# A minibinder against a Variovorax AraC family regulator

The target is an AraC family transcriptional regulator from an unclassified Variovorax, and the sequence used here may be a single domain of it. Its binding site combines helices, loops and a stretch of strand, and the starting design was a helical minibinder of 73 residues. All structures and verdicts on binding below are predictions, unsupported by any experiment.

Target sequence: MNPLRQHHHAVAVAGLSARTTNADEANPATGRIPALWGRFFGENVMGTTPHRDPAEMRNFGVYSNYESDAQGAFDVTAGVAVTEGATVQIEPGDYLVFEAHGPMPYAVVAAWAAAWQYFEAHPEIKRRYVSDFEAYTSPISATVHVGVD

Starting binder: SNSRARYIILMMVAYYLLQKLEEEGNDELKEQLAKLIQEAKKGDPESADKLAEFLIENFPDDPEFRETRKYIQ

Co-folded model of the target and the binder:
């Protein structure tokens, strides 16, 4: 699979956040991301977030505030695009884009797996570890965007 | 299937369909769905089952629901 490289402008996102590690997420007993999305829907973030950007209706999973690389801690935000009151920003820059087709969350899990295999096979391409994100178009369509130099 | 995973999938599809009904102007069905979503937000199995049953009855041919139905039933 050859992902597209795309330049993205900054996107302001507001939502619910948790801090975690990939090691913790590998174990259902310590993982925080599923509970975060449960809260996102339970609190109706889509319908209750002030200043929601009417031009951007996708939901976002934003990965940010990396301690280091994939081994370190990072923040995850489940949120929506806003014109004011952002709690996190998708940083502007270049991203490799991996498509997720099929029922969520399984499709985005598969897209992340494809991304990790791609970077393992292409060590000359460096992840930036500033922001990465998932953009959800529908329950069966999303894209995974991994920031690169 | 796993109850948290089922809850997340169910709510994702339900909110998506609610937005679709809003855009289509189907106020009666939207109001019914919104009420079921409000009850299901609590996370209890009975409210989730009622919401899932409503989706099965009213959106059997919707592409996003059809693709996710087996994870909800």
């Amino acid at each position: 699979m050859n992902p597209l490289r795309q330049h993205h402008h900054a996107v302001a996102v507001a939502g619910l956040s948790a801090r975690t590690t990939n090691a913790d997420e590998a174990n259902p007993a310590t993982g925080r991301i599923p509970a975060l999305w449960g809260r996102f829907f339970g609190e109706n973030v889509m319908g209750t977030t002030p200043h929601r950007d009417p031009a951007e209706m996708r939901n976002f999973g934003v990965y940010s505030n990396y301690e280091s690389d994939a081994q370190g801690a990072f923040d995850v935000t489940a949120g929506v695009a806003v014109t004011e009151g952002a709690t996190v920003q998708i940083e502007p820059g270049d991203y490799l884009v991996f498509e997720a087709h099929g029922p969520m969350p399984y499709a985005v899990v598969a897209a992340w797996a494809a991304a990790w295999q791609y970077f393992e096979a292409h060590p000359e391409i460096k992840r930036r570890y500033v922001s990465d994100f998932e953009a959800y178009t529908s329950p069966i369509s999303a894209t995974v965007h991994v920031g690169v130099d | 299937s796993n109850s948290r995973a089922r809850y997340i999938i169910l709510m994702m599809v339900a909110y998506y369909l609610l937005q679709k009904l809003e855009e289509e102007g189907n106020d009666e069905l939207k109001e019914q769905l919104a009420k079921l979503i409000q009850e299901a937000k609590k996370g209890d199995p009975e409210s989730a089952d009622k919401l899932a049953e409503f989706l099965i009855e009213n959106f059997p041919d919707d592409p996003e629901f059809r693709e996710t139905r087996k994870y909800i039933q």

At the outset, binder helix 1 ran from the target's Pro34 past Phe41 to Pro139, while helix 4 met the target's Pro103, Tyr106 and residues 138–140. Each mutant was made from, and compared with, the best design so far, called the current lead.

## Helices 1 and 4 near the target's prolines

I9W/E64W put tryptophan in place of binder Ile9, which touched the target's Pro105, and Glu64, which lay against target residues Ser138, Pro139 and Ile140. The modelled interface deteriorated sharply. The binder could no longer be placed reliably, perhaps because there was too little room for the large rings, though neither change can be blamed individually.

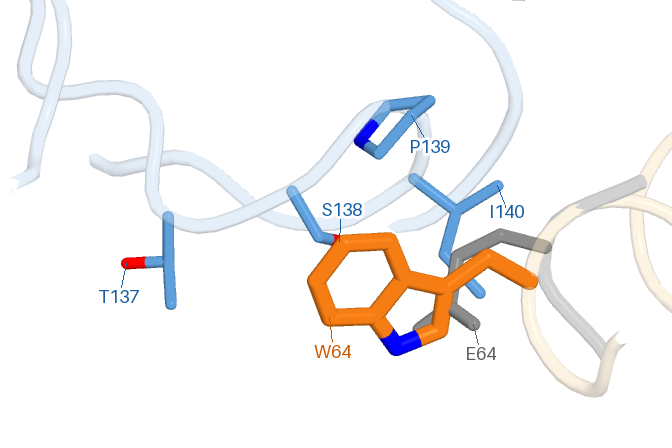
E64W beside target residues 137–140, with the old side chain gray, the new one orange and the target's residues blue. These views use one predicted model apiece and draw its polar contacts as dashes; a bond that most other predictions lack is treated as absent in the text.

E67V replaced a helix 4 glutamate that rested on the target's Ile140. The modelled interface held about level, and the change was not kept. Val67 reached the target's Pro103 as well, while binder Glu64 traded its Ser138 contact for a hydrogen bond to the Ile140 backbone. This position apparently accepted either a charged or a small nonpolar side chain.

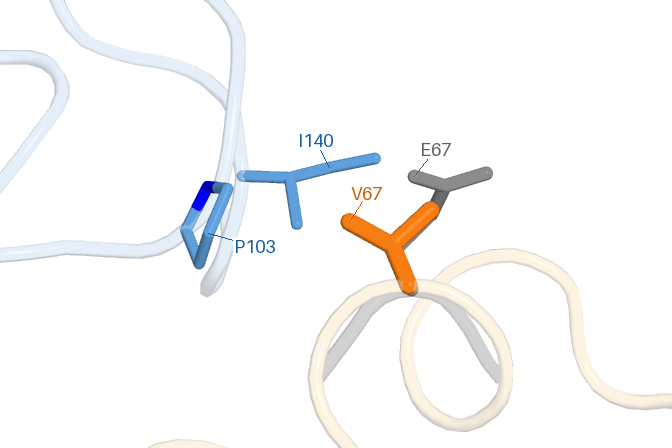
E67V with the target's Pro103 and Ile140.

## Around the target's Phe41 and Pro139

V13T/K41R altered binder Val13, which sat against the target's Pro139, and Lys41 in helix 2, which only grazed the target's Phe41, Gly42 and Asn44. The modelled interface improved greatly, making this mutant the current lead. Thr13 hardly reached Pro139, whereas Arg41 settled against Gly42 and Asn44. Arginine's broad, hydrogen-bonding tip may suit that polar edge, but the changes were not tested separately.

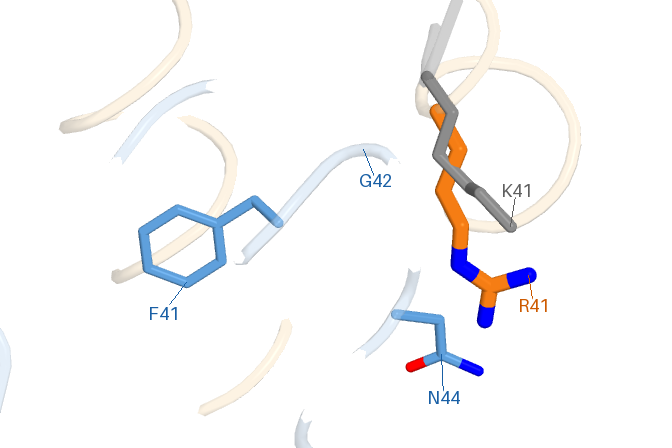
K41R with the target's Phe41, Gly42 and Asn44.

In T13I/E64D, the binder lost Thr13, with its faint Pro139 contact, and Glu64, which in the current lead hydrogen-bonded to the target's Ser138 and touched Ile140. A large deterioration of the modelled interface followed. Both new residues touched Pro139, and Asp64 retained its predecessor's contacts, so the contacts do not explain the loss.

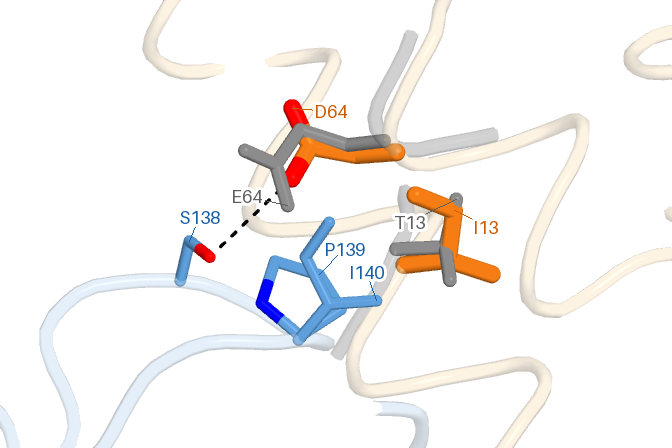
T13I/E64D with the target's Ser138, Pro139 and Ile140.

M11Q/R41Y exchanged binder Met11, which lay on the target's Phe41, and Arg41, which bordered its Gly42 and Asn44. Here the modelled interface deteriorated badly. Yet Gln11 still touched Phe41, and Tyr41 met all three target residues and hydrogen-bonded to Asn44. A polar amide may be a poor partner for the phenyl ring, or the arginine may have been missed.

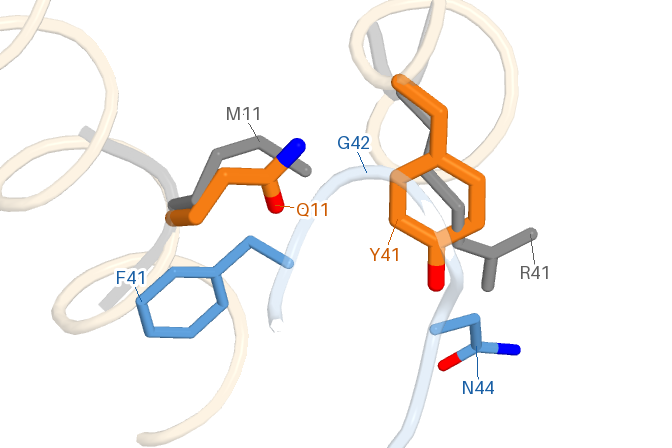
M11Q/R41Y with the target's Phe41, Gly42 and Asn44.

E64L removed the binder glutamate that hydrogen-bonded to the target's Ser138 and leaned on Ile140. On its own, this made the modelled interface deteriorate severely. Leu64 touched Pro139 and Ile140 but could not bond to the serine. Since the aspartate mutant had kept that bond and also fared poorly, glutamate's length and charge may both matter.

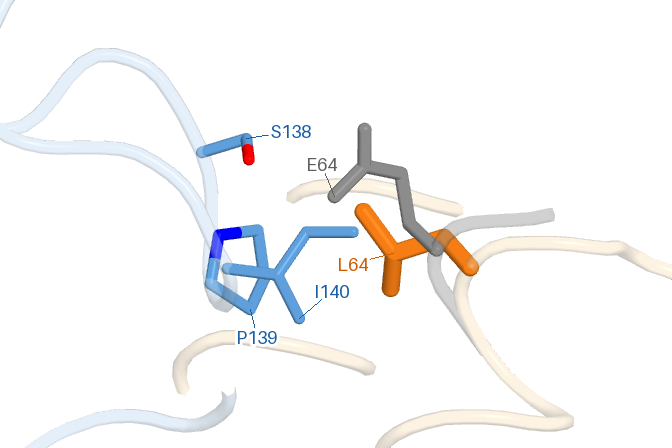
E64L with the target's Ser138, Pro139 and Ile140.

M11E placed an acid where binder Met11 covered the target's Phe41. The modelled interface deteriorated drastically. No dependable binding arrangement emerged, probably because pressing a carboxylate against a nonpolar ring costs it water and offers little in return. The earlier glutamine result was consistent with a need for nonpolar character here.

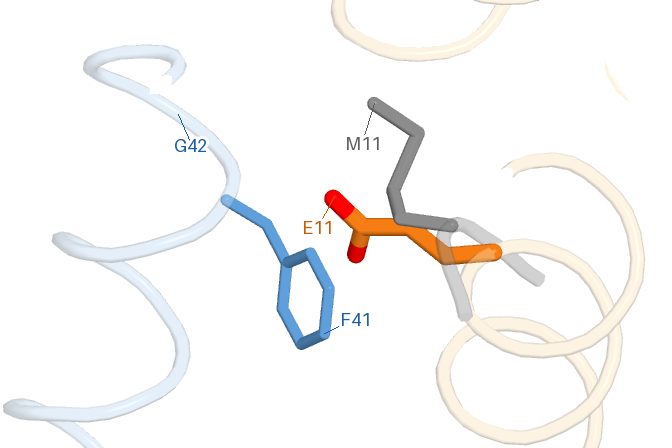
M11E with the target's Phe41 and Gly42.

## Helix 1 and its helix 4 neighbours

I8M changed a binder isoleucine nestled among the target's Pro34, Trp37, Gly38 and Phe41. The modelled interface deteriorated. Met8 kept only Trp37 from that group and reached toward the target's Pro105. The compact, branched isoleucine seemed to fill this hollow better than a flexible, unbranched chain.

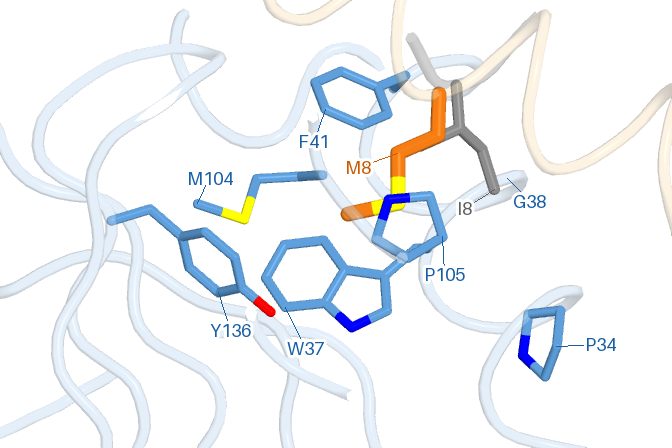
I8M among target residues including Pro34, Trp37, Gly38, Phe41 and Pro105.

R4L replaced the arginine near the binder's N-terminus, which touched the target's Pro34 and Ala35. With this change the modelled interface improved, and the mutant became the current lead. Leu4 touched just Pro34, so the benefit probably came from matching a nonpolar surface with an uncharged, aliphatic side chain.

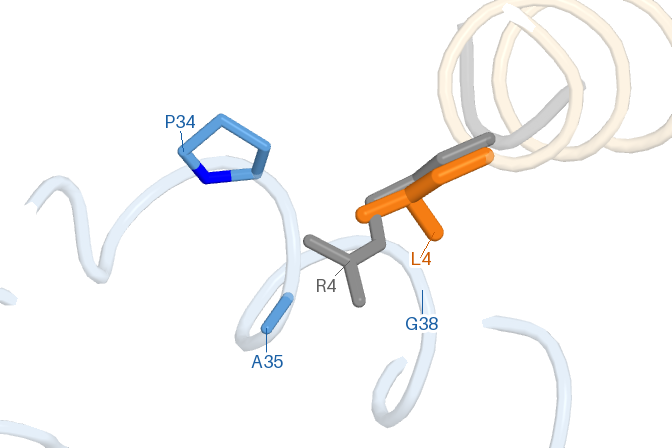
R4L with the target's Pro34, Ala35 and Gly38.

I9F enlarged binder Ile9, the neighbour of the target's Pro105. The result was a deterioration of the modelled interface. Phe9 spread across target residues Pro103, Met104, Pro139 and Ile140, but binder Glu67 lost Ile140 and binder Tyr71 lost Tyr106. The ring may have won its contacts by crowding helix 4, an explanation that would also fit the tryptophan mutant.

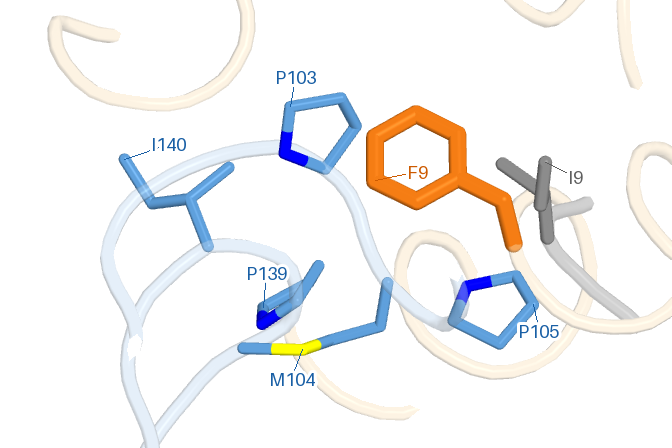
I9F with the target's Pro103, Met104, Pro105, Pro139 and Ile140.

I9F/K70D combined the same replacement beside the target's Pro105 with a charge reversal at binder Lys70, which had no consistent target contact. The modelled interface deteriorated markedly, more than with I9F alone. Phe9 again met Pro103, Met104 and Pro139, while Asp70 found no steady partner. Its added cost was presumably indirect, perhaps through charge balance or aspartate's poor fit in helices.

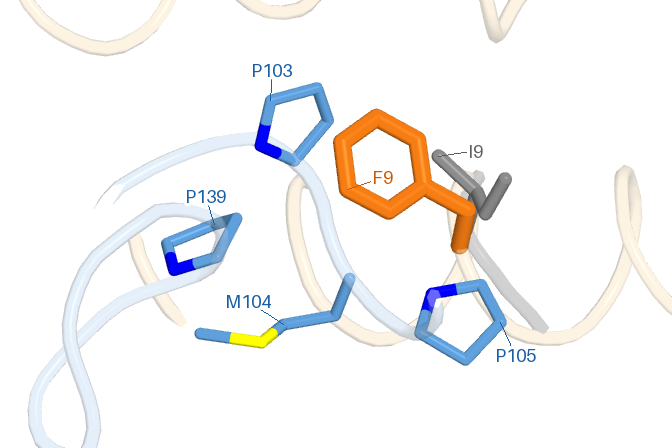
I9F, from the I9F/K70D mutant, with target residues 103–105 and Pro139.

Y7F/T13V removed hydroxyls from binder Tyr7, which lay over the target's Gly38, and Thr13, which skimmed its Pro139. The modelled interface was essentially unchanged, so the current lead stayed. Phe7 touched Gly38 and Phe41, and Val13 regained firm contact with Pro139. That valine could return without evident cost hinted that K41R had supplied the earlier gain, although Y7F might have masked a loss.

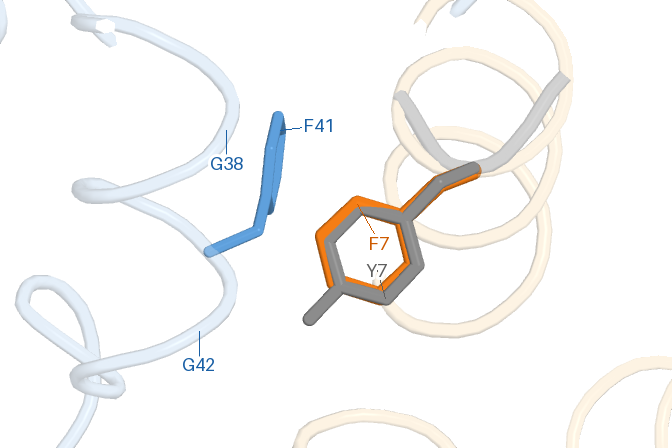
Y7F with the target's Gly38, Phe41 and Gly42.

T13V/E64F again swapped binder Thr13, at the fringe of the target's Pro139, along with Glu64, then resting on Pro139 and Ile140. The modelled interface deteriorated steeply. The prediction gave no trustworthy placement for the binder. Because T13V had been tolerated alongside Y7F, the phenylalanine was the likelier cause, in keeping with the other mutants lacking Glu64.

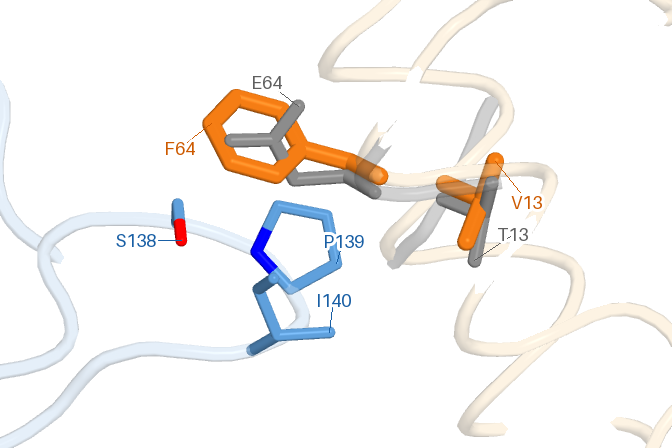
T13V/E64F with the target's Ser138, Pro139 and Ile140.

L4Y brought an aromatic ring to the position where binder Leu4 touched the target's Pro34. This caused the modelled interface to deteriorate. Tyr4 reached both Pro34 and Ala35, as arginine had. Both side chains are long with polar tips, and this small nonpolar patch seemed to prefer the more compact leucine.

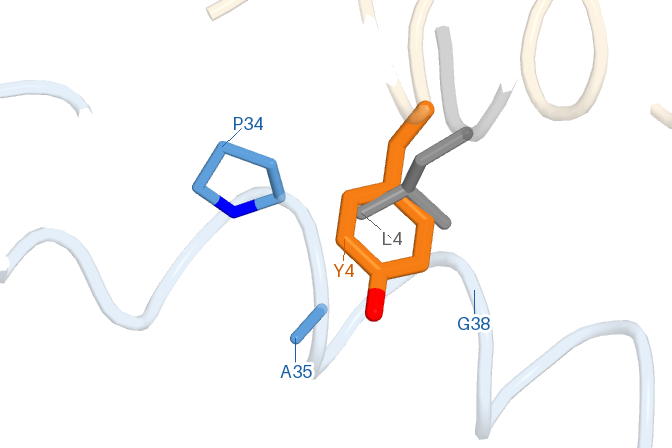
L4Y with the target's Pro34, Ala35 and Gly38.

## The target's Asn44 edge

Y15L shortened binder Tyr15, which lay against the target's Phe41 and Met46 and hydrogen-bonded to its Asn44. The modelled interface improved, and this mutant took over as the current lead. Leu15 kept only Phe41, but binder Tyr7 gained contact with that ring and a hydrogen bond to the target's Gly42 backbone, while binder Arg41 bonded to the backbone of Phe41. The smaller residue may have let its neighbours settle closer.

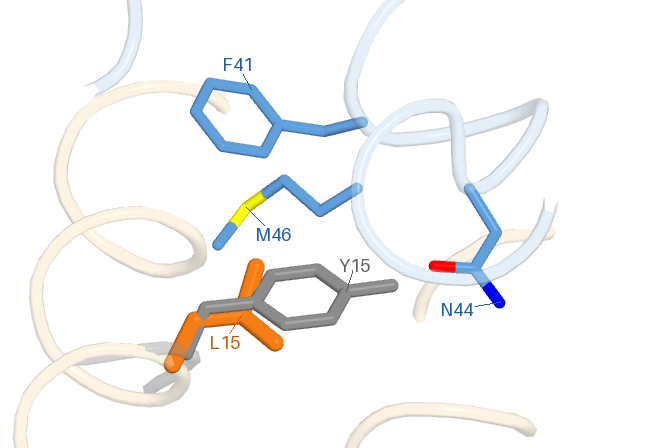
Y15L with the target's Phe41, Asn44 and Met46.

Y16T/R41N shrank binder Tyr16, which covered the target's Ser138 and Pro139, and Arg41, which touched Gly42 and hydrogen-bonded to the target's Asn44 and Phe41 backbone. The modelled interface deteriorated heavily. No credible bound position was found. The shorter side chains probably could not span the same gaps, but their individual effects remained unresolved.

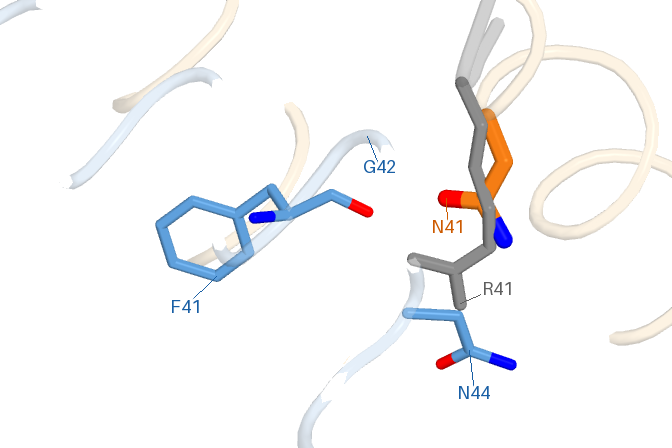
R41N, from the Y16T/R41N mutant, with the target's Phe41, Gly42 and Asn44.

## The interface as a whole

The best design was the Y15L mutant, carrying R4L/V13T/Y15L/K41R relative to the start. Its modelled interface was greatly improved over the starting one and was predicted with confidence.

Final binder: SNSLARYIILMMTALYLLQKLEEEGNDELKEQLAKLIQEARKGDPESADKLAEFLIENFPDDPEFRETRKYIQ

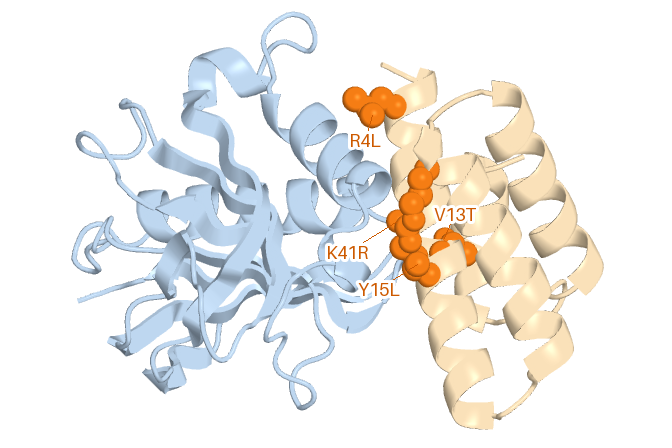
The whole final complex, with the target pale blue, the binder pale orange and side chains that differ from the start shown as orange spheres.

The predictions favored a largely nonpolar helix 1 face around the target's Phe41, supplied by binder Tyr7, Ile8, Met11, Met12 and Leu15. They preferred branched isoleucine at position 8 beside the target's Trp37, methionine over an acid at 11, and leucine over tyrosine at 15. Moderately sized aliphatic residues also did best at position 4, against the target's Pro34, and at 9, by its Pro103 and Met104.

At the edges, the favored design used a long hydrogen-bond donor, binder Arg41, to reach the target's Asn44 and nearby backbone, and kept Glu64 beside the target's Ile140. Binder Tyr16 covered the target's Ser138 and Pro139 but was never changed alone, while Met12 and Tyr71 went untested. Positions 7, 13 and 67 appeared to allow some modest substitutions.

The predictions argued against aromatic rings at binder positions 4 and 9, an acid at 11, aspartate at 70 (tested only with I9F), and replacing Glu64. Extra contacts were an unreliable guide, since both single changes that improved the modelled interface left the new side chain touching less of the target.